Researcher: A tryptophan in Brucella ribonuclease H lines a hydrophobic patch beside the strand where a 66-residue minibinder docks.

The target sequence is: MNVVSGRHYLIATDGSCIRNPGRGGWSYVKQLKEGDKLLRQGANARQSSGKVTTNIKMEMTAALKAVKGIVETETPVIIISDNLMLCKGMTEWLPGWKAKGWRRTTGALENSDLWKSLDAACEGKSVHWVWVKGHAGYQLNEMADTLARNAAEGKYPNGPDSVKAMYPHWFEDHIGEL

The starting binder is: MIRRYKYRDKDGEPAHVSIDQSKGKTTAVVNTPNGQFFLQISKVVDLDELKDALKEFDRDFVLVEE

Here is the predicted structure of the unmutated complex.
Amino acid sequence: MNVVSGRHYLIATDGSCIRNPGRGGWSYVKQLKEGDKLLRQGANARQSSGKVTTNIKMEMTAALKAVKGIVETETPVIIISDNLMLCKGMTEWLPGWKAKGWRRTTGALENSDLWKSLDAACEGKSVHWVWVKGHAGYQLNEMADTLARNAAEGKYPNGPDSVKAMYPHWFEDHIGEL
Amino acid sequence: MIRRYKYRDKDGEPAHVSIDQSKGKTTAVVNTPNGQFFLQISKVVDLDELKDALKEFDRDFVLVEE
């Protein structure tokens, strides 16, 4: 099925860490589309389980959670991230790491458990990674950034009216297309 | 008209669900102790359809009655 006429997921992921290292949060903003038609949209955000984490761990966790929630194997999943290391890791470096037993040529691979989890979560799915420049006006990325920051601070809107007030552009049915 | 329900997530944590369907859409907000999930569907759906849509959207977010 070609992308223009078909069902696909468009997902922006982001992570935040108040002091890096420090308390963090992660988020994703997900749209399910059929061609030009928006069928569903939503968001997930969570404060880190640990008191001390890093920004890169939150970025990777957001992506992991976003992909794990998708059970479809044939539907394209487009992951939008402003984290260049995550995007290059998943598109360029991961095959080499796997071939070397999850090590770099120069030694241990940082966060190898999260890289393994991401690899496993993407297995058998049609996942595509798109890097975007942070704070460059991509509405899905900007919403994910706000959600992740709020999650790191333990701030969650209560009920639909508060969510609409906090994220008004999300609920106008036309969060900017990429 | 906002309807509210008390559920648990897959881990047994309280999951408080608020649902608004007033404009021909369904908006659901799920609050847990350390997180939030929300979903908007472009039509009115019943509760079973909503539960399926939530699980389809994120398999870790299953609503379980007490």
């Amino acid at each position: 099925m070609n992308v223009v006429s078909g069902r696909h997921y468009l997902i922006a992921t982001d992570g935040s860490c108040i002091r890096n290292p420090g308390r963090g949060g992660w988020s994703y903003v997900k749209q399910l589309k059929e061609g030009d038609k928006l069928l569903r949209q939503g968001a997930n955000a969570r404060q880190s389980s640990g008191k001390v984490t890093t920004n890169i761990k939150m970025e990777m966790t957001a992506a992991l959670k976003a992909v794990k929630g998708i059970v479809e194997t044939e539907t394209p999943v487009i992951i939008i991230s402003d984290n260049l290391m995550l995007c290059k890791g998943m598109t360029e470096w991961l095959p080499g790491w796997k071939a070397k037993g999850w090590r770099r040529t120069t030694g241990a691979l940082e966060n190898s458990d999260l890289w393994k989890s991401l690899d496993a979560a993407c297995e058998g799915k049609s996942v595509h990674w798109v890097w975007v420049k942070g704070h460059a006006g991509y509405q899905l990325n900007e919403m994910a950034d706000t959600l992740a920051r709020n999650a790191a601070e333990g701030k969650y809107p209560n009920g639909p009216d508060s969510v609409k007030a906090m994220y008004p552009h999300w609920f106008e049915d036309h969060i900017g297309e990429l | 008209m906002i309807r509210r329900y008390k559920y648990r997530d897959k881990d047994g944590e309280p999951a408080h669900v608020s649902i608004d369907q007033s404009k021909g859409k369904t908006t659901a907000v799920v609050n847990t102790p350390n997180g939030q999930f929300f979903l908007q569907i472009s039509k009115v759906v019943d509760l079973d359809e909503l539960k399926d849509a939530l699980k389809e959207f994120d398999r870790d977010f299953v609503l379980v009655e007490e």

How do they meet?

Modeller: The binder's fourth strand pairs with target Gln41, Ala43 and Ala45, placing binder Phe38 against that tryptophan, Trp170. Its sheet covers target Pro160, and its helix lies near target Arg40. All structures and binding effects here are computed rather than measured, and may be mistaken.

Researcher: Indicate whether editing binder Val29 to Glu, Leu39 to Phe and Glu56 to Leu raises, lowers or preserves binding.

Modeller: Lowers it, in the prediction. Binder Phe39 rests against target Arg40, but Leu56 loses the salt bridge to it. Glu29 trades packing around target Pro160 for a hydrogen bond to the Lys164 backbone, and the binder shifts. A charge may suit that nonpolar patch poorly.

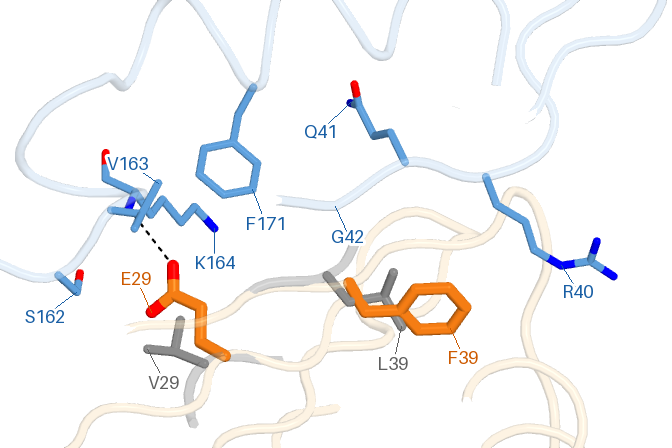
Binder Val29 to Glu and Leu39 to Phe near target Arg40 and Lys164, with old side chains gray, new ones orange and target residues blue. Throughout, dashed lines are the polar contacts of just the one model drawn; the text counts only contacts that most of the models share.

Researcher: How would binding shift with Asn34 to Trp, Gln40 to Tyr and Ser42 to Ile?

Modeller: It is predicted to weaken. Trp34 adds packing against target Arg46, and Ile42 pairs with target Leu39. However, Tyr40 loses the side-chain hydrogen bond to target Gln41, which may outweigh those gains.

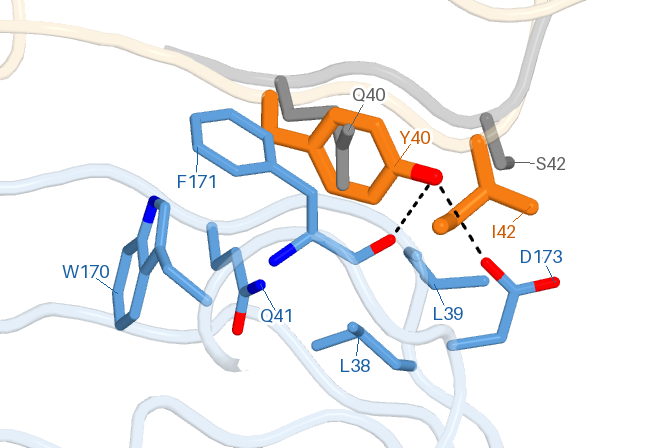
Binder Gln40 to Tyr and Ser42 to Ile near target Leu39, Gln41 and Phe171.

Researcher: Do Ile19 to Phe, Asn34 to Tyr and Gln40 to Lys improve binding, or are they a liability?

Modeller: A large predicted liability. Binder positions 34 and 40 lose their backbone hydrogen bonds with target Gln47 and Gln41, suggesting the strand pairing frays at both ends. Position 19 has no lasting target contact either way.

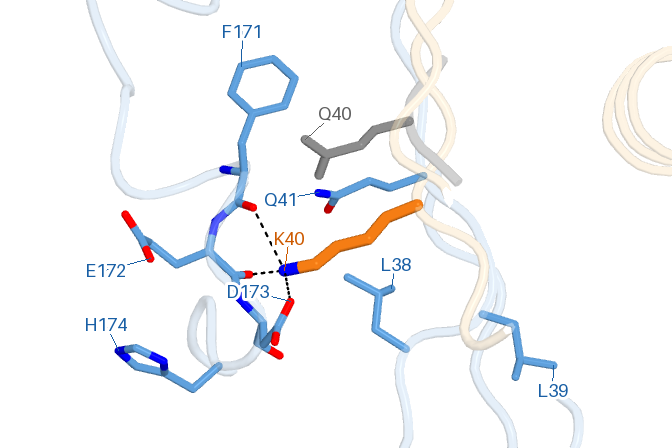
Binder Gln40 to Lys near target Gln41, Phe171 and Glu172.

Researcher: Do Pro33 to Gly, Gln36 to Val and Phe38 to Ile raise, lower or preserve binding?

Modeller: They raise predicted binding, and all enter the parent sequence, which later steps build on. Val36 and Ile38 keep the strand pairing, with Val36 against target Tyr156 and Pro157, and Ile38 against target Ala43 and Val163. Gly33, in a loop, only grazes the target. Ile38 touches fewer residues than Phe did, but beta-branched side chains favor strands, which may help.

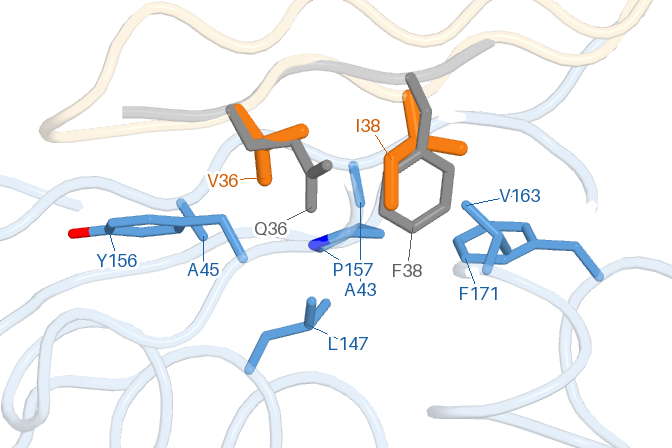
Binder Phe38 to Ile and Gln36 to Val near target Ala43, Tyr156, Pro157 and Val163.

Researcher: How would binding shift with Lys23 to Arg and Phe37 to Leu?

Modeller: It is expected to stay about level, so the parent sequence stands. Arg23 keeps a positive charge near target Lys164, while Leu37 only brushes target Asn44, where Phe packed.

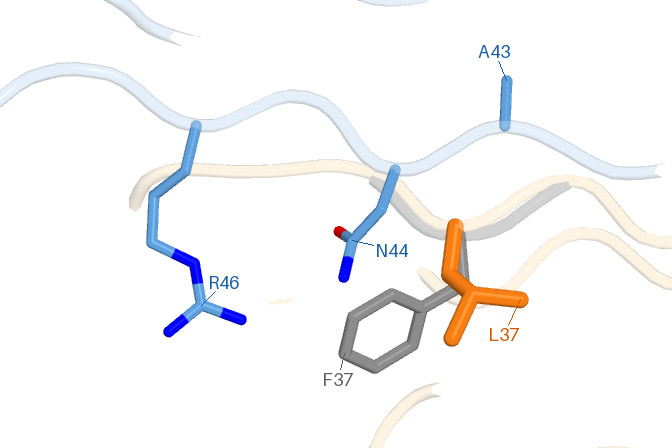
Binder Phe37 to Leu near target Ala43 and Asn44.

Researcher: Are Ser18 to Phe, Ile38 to Gln and Ser42 to Met an improvement or a liability?

Modeller: A liability, as modelled. Gln38 keeps its backbone pairing, but its side chain leaves target Ala43 and Val163 for Trp170, and the binder moves. A polar amide probably fits this hydrophobic patch poorly. Phe18 makes little contact, while Met42 adds packing around target Leu39.

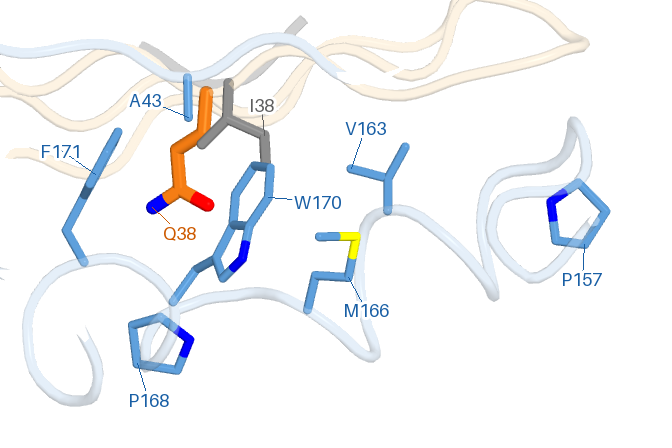
Binder Ile38 to Gln near target Ala43, Val163 and Trp170.

Researcher: Indicate whether Leu39 to Phe with Glu56 to Trp raises, lowers or preserves binding.

Modeller: Raises it, by prediction, and both join the parent sequence. Phe39 lies against target Arg40, which Leu hardly reached. On the helix, Trp56 exchanges salt bridges to target Lys30 and Arg40 for packing against both, plus Tyr9 and Gln41. Aromatic rings may suit those long, positively charged side chains.

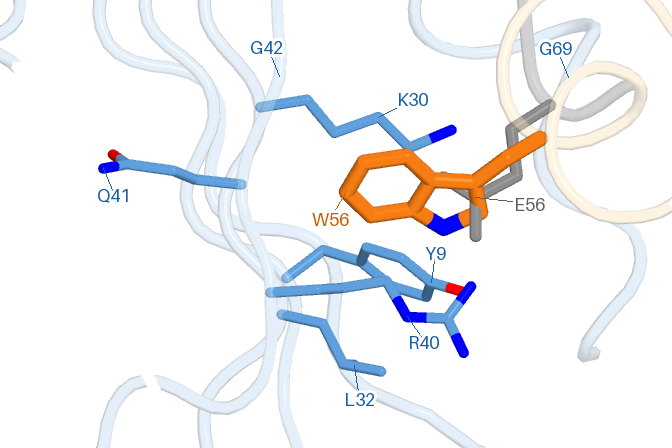
Binder Glu56 to Trp near target Tyr9, Lys30 and Arg40.

Researcher: What if the binder takes on Ser18 to Leu, Phe39 to Glu and Ser42 to His?

Modeller: Predicted binding weakens sharply. Glu39 replaces ring packing with a salt bridge to target Arg40, His42 loses contact with target Ile175, and Leu18 only skims target Pro160. Pairing charges apparently cannot compensate for what is lost.

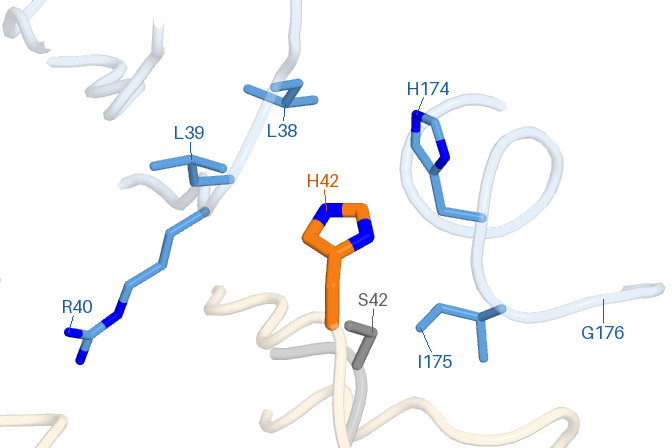
Binder Ser42 to His near target Leu38, Leu39 and Ile175.

Researcher: Do Asn31 to Ser, Asn34 to Thr and Phe57 to Leu help or hurt?

Modeller: Neither; the step is computed to be about neutral and is not kept. Ser31 loses a hydrogen bond to target Pro157, but Thr34 retains its backbone bonds. Leu57 covers target Tyr28, Gly42 and Ala43 as Phe did, suggesting a ring is optional there.

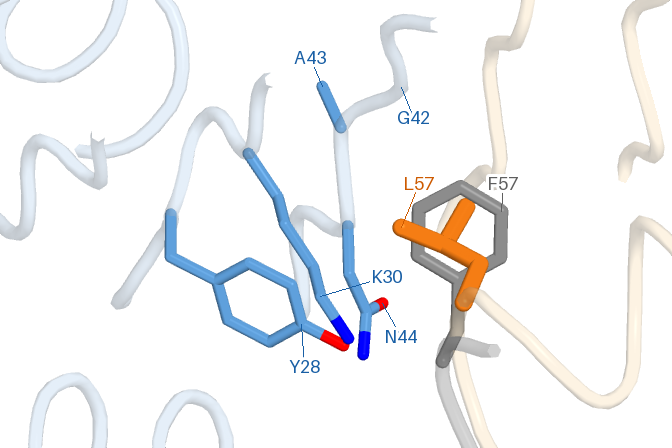
Binder Phe57 to Leu near target Tyr28, Gly42 and Ala43.

Researcher: Do Gln21 to Lys and Ser42 to Pro raise, lower or preserve binding?

Modeller: They lower predicted binding greatly. Position 21 stays off the interface, while position 42 moves from target Ile175 to Leu39. These contacts don't explain so large a drop, though proline might strain the binder's loop.

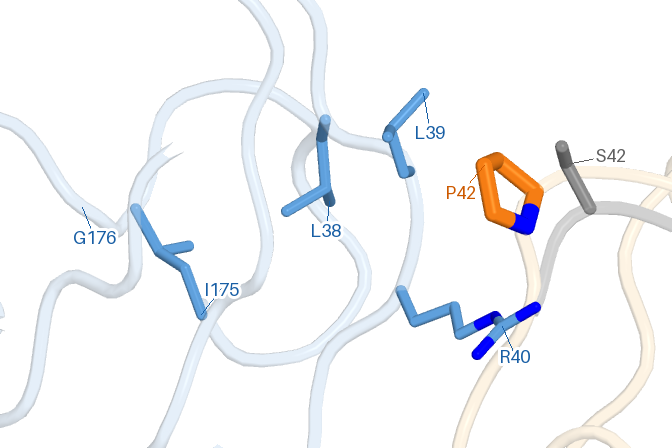
Binder Ser42 to Pro near target Leu39 and Ile175.

Researcher: How would binding shift with Gln40 to Tyr, Lys55 to Tyr and Arg59 to Trp?

Modeller: It is expected to weaken. Trp59 adds hydrogen bonds to the target backbone at Lys68 and Gly69, and Tyr55 grazes target Val71. Yet Tyr40 again gives up the side-chain bond to target Gln41, a plausible recurring cost.

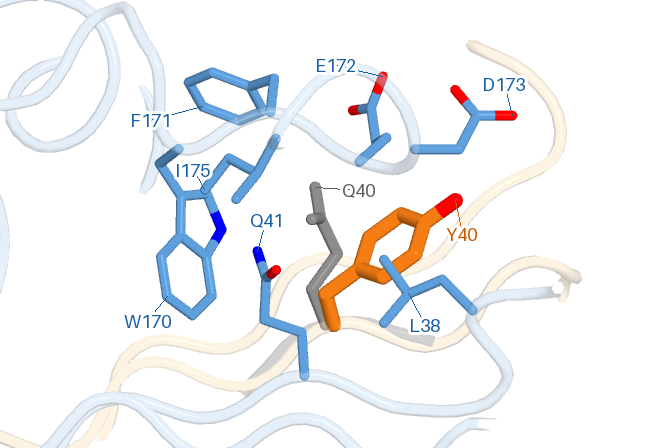
Binder Gln40 to Tyr near target Leu38, Gln41 and Trp170.

Researcher: Does Ile41 to Tyr with Lys55 to Pro improve binding, or is it a liability?

Modeller: It's a severe predicted liability. Position 41 still rests on target Arg40, and position 55 still lacks a steady partner. Those contacts explain little, but proline may disrupt the binder's helix.

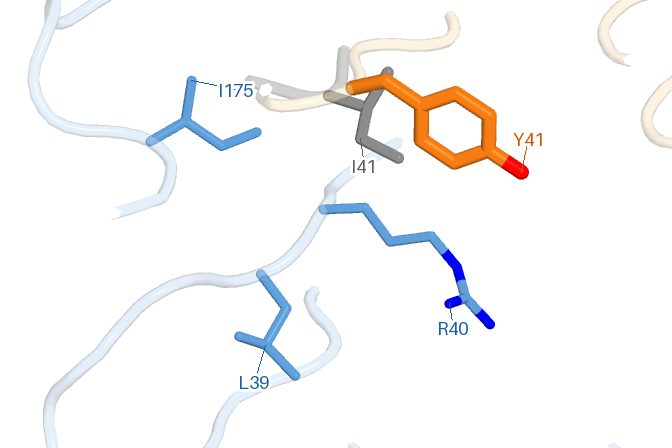
Binder Ile41 to Tyr near target Leu39 and Arg40.

Researcher: Indicate whether Phe37 to Trp, Trp56 to Asp and Arg59 to Gly raise, lower or preserve binding.

Modeller: They lower it steeply, as modelled. Trp37 keeps target Asn44 but loses Arg46, Asp56 gives up the broad packing around target Lys30, and Gly59 swaps contact with target Val71 for a backbone bond to Gly69. Binder Phe57 also leaves target Tyr28, so the cause may be shared.

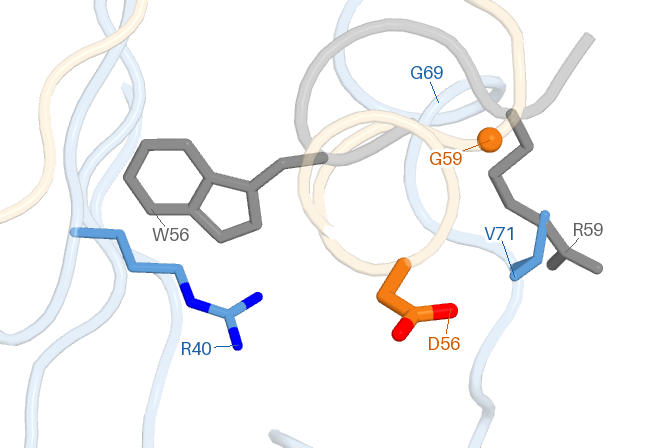
Binder Trp56 to Asp and Arg59 to Gly near target Arg40, Gly69 and Val71, with the old binder overlaid on the new pose.

Researcher: How would binding respond to Ser18 to Ala, Asp20 to Glu and Trp56 to Asn?

Modeller: It is predicted to strengthen, and all three enter the parent sequence. On the second strand, Glu20 stays against target Pro160 and gains a salt bridge to Lys164, perhaps through its longer reach. Ala18 remains in light contact, while binder Val29 gains packing against target Pro157 and Val163. Asn56 scarcely meets the target, so tryptophan's packing appears dispensable in this combination.

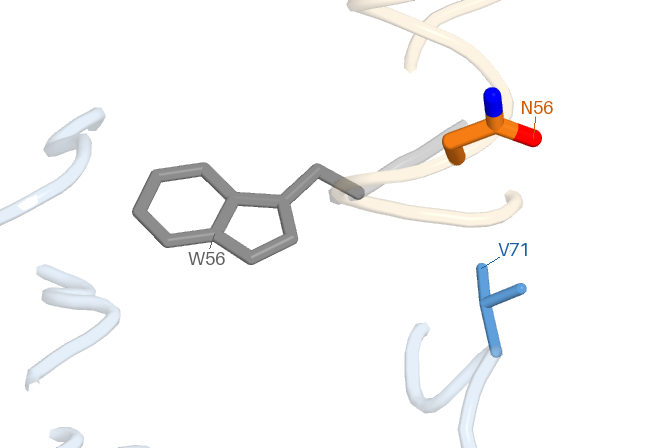
Binder Trp56 to Asn near target Val71, with the old binder overlaid on the new pose.

Researcher: Are Phe37 to Met, Phe57 to Asn and Phe61 to Tyr an improvement or a liability?

Modeller: A major liability in the prediction. Binder Phe57 sits against target Tyr9, Lys30 and Arg40 through Gly42, whereas Asn57 offers only a backbone hydrogen bond to target Tyr28. Losing that hydrophobic cover probably matters. Met37 keeps contact with target Asn44, but Tyr61 loses it.

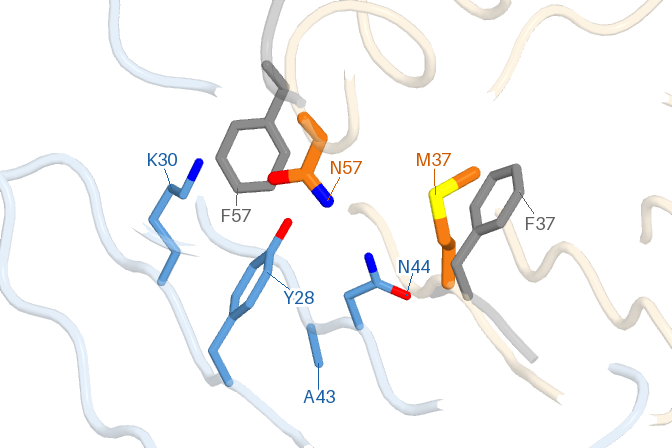
Binder Phe57 to Asn and Phe37 to Met near target Tyr28, Lys30 and Asn44, with the old binder overlaid on the new pose.

Researcher: Do Lys25 to Glu and Asp58 to Leu raise, lower or preserve binding?

Modeller: Predicted binding falls far, and the binder cannot be placed reliably, so its new contacts are unknown. In the parent sequence, Lys25 pairs with target Asp173, while Asp58 bonds to target Tyr28 and Lys30. Reversing one charge and removing the other would presumably break both salt bridges.

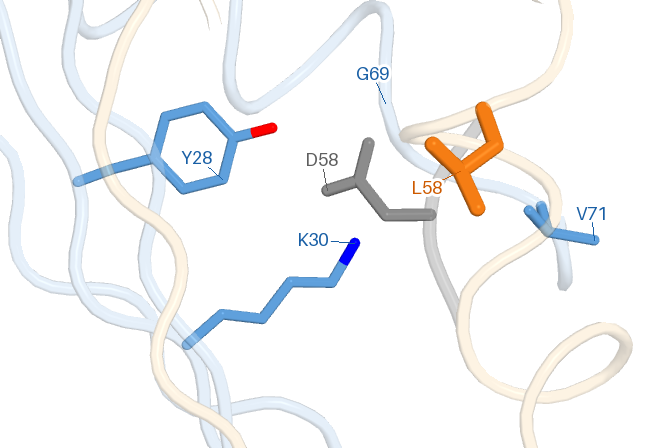
Binder Asp58 to Leu near target Tyr28 and Lys30, with the variant overlaid on the earlier pose.

Researcher: How would binding shift with Val29 to Asn, Phe37 to Leu and Asp58 to Leu?

Modeller: It is expected to weaken greatly, with no trustworthy docked structure. Asn29 would put a polar group where valine covers target Pro157 through Pro160, and Leu58 cannot pair with target Lys30. Leu37, whose position faces target Asn44, was tolerated earlier and seems less suspect.

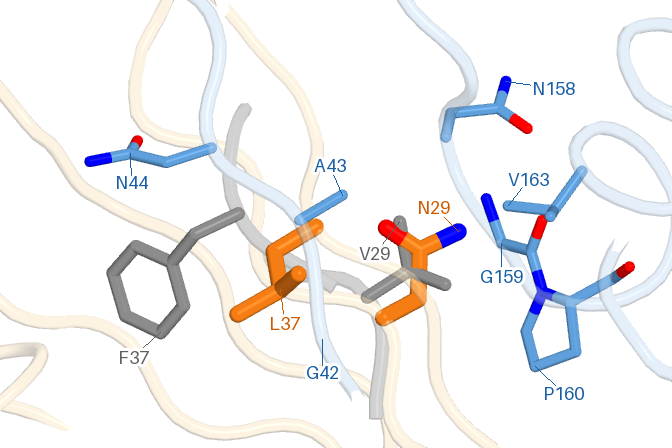
Binder Val29 to Asn and Phe37 to Leu near target Asn44, Pro160 and Val163, with the variant overlaid on the earlier pose.

Researcher: Do Ala18 to Val, Phe37 to Leu and Phe57 to Tyr improve binding, or are they a liability?

Modeller: A large computed liability. Tyr57 keeps target Lys30 and Gly42 but trades Tyr9, Arg40 and Gln41 for Tyr28. Leu37 still meets target Asn44. Val18 loses its light contact, and binder Ile2 and Arg4 release the region around target Pro160. Either the added hydroxyl or the bulk at 18 could contribute.

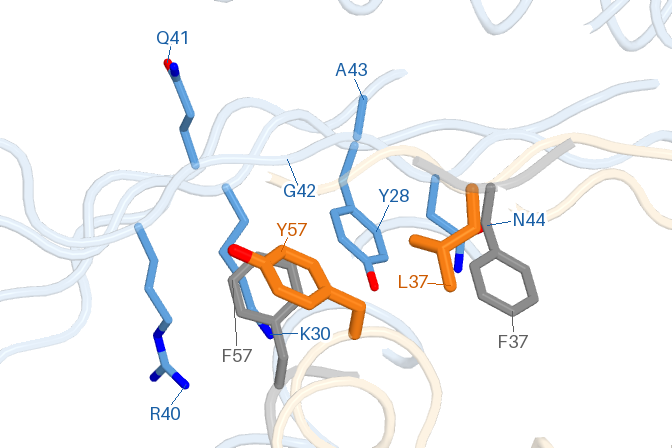
Binder Phe57 to Tyr and Phe37 to Leu near target Tyr28, Lys30 and Asn44, with the old binder overlaid on the new pose.

Researcher: Which design comes out best?

Modeller: The one carrying Ala18, Glu20, Gly33, Val36, Ile38, Phe39 and Asn56. It is predicted to bind far better than the start, with a confidently modelled interface.

Its sequence is: MIRRYKYRDKDGEPAHVAIEQSKGKTTAVVNTGNGVFIFQISKVVDLDELKDALKNFDRDFVLVEE

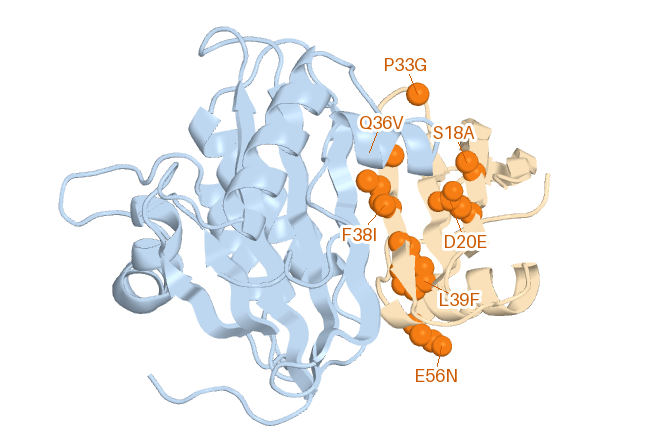
The final complex, with the target pale blue, the binder pale orange and side chains that differ from the start as orange spheres.

Researcher: What does this target want from a binder?

Modeller: Edits come in groups, so individual preferences are inferences. The predictions favor backbone pairing from binder positions 34 to 40, with branched hydrophobic residues at 36 and 38, Phe39 against target Arg40, and Gln40 bonding to target Gln41. On either side, they favor nonpolar Val29 over target Pro160 and Phe or Leu at binder position 57. Binder Glu20, Lys25 and Asp58 complement target Lys164, Asp173 and Lys30, respectively.

They disfavor polar replacements at binder positions 29, 38 and 57, acid at 39, leucine at 58, proline at 42 or 55, and bulk that costs position 40 its hydrogen bond.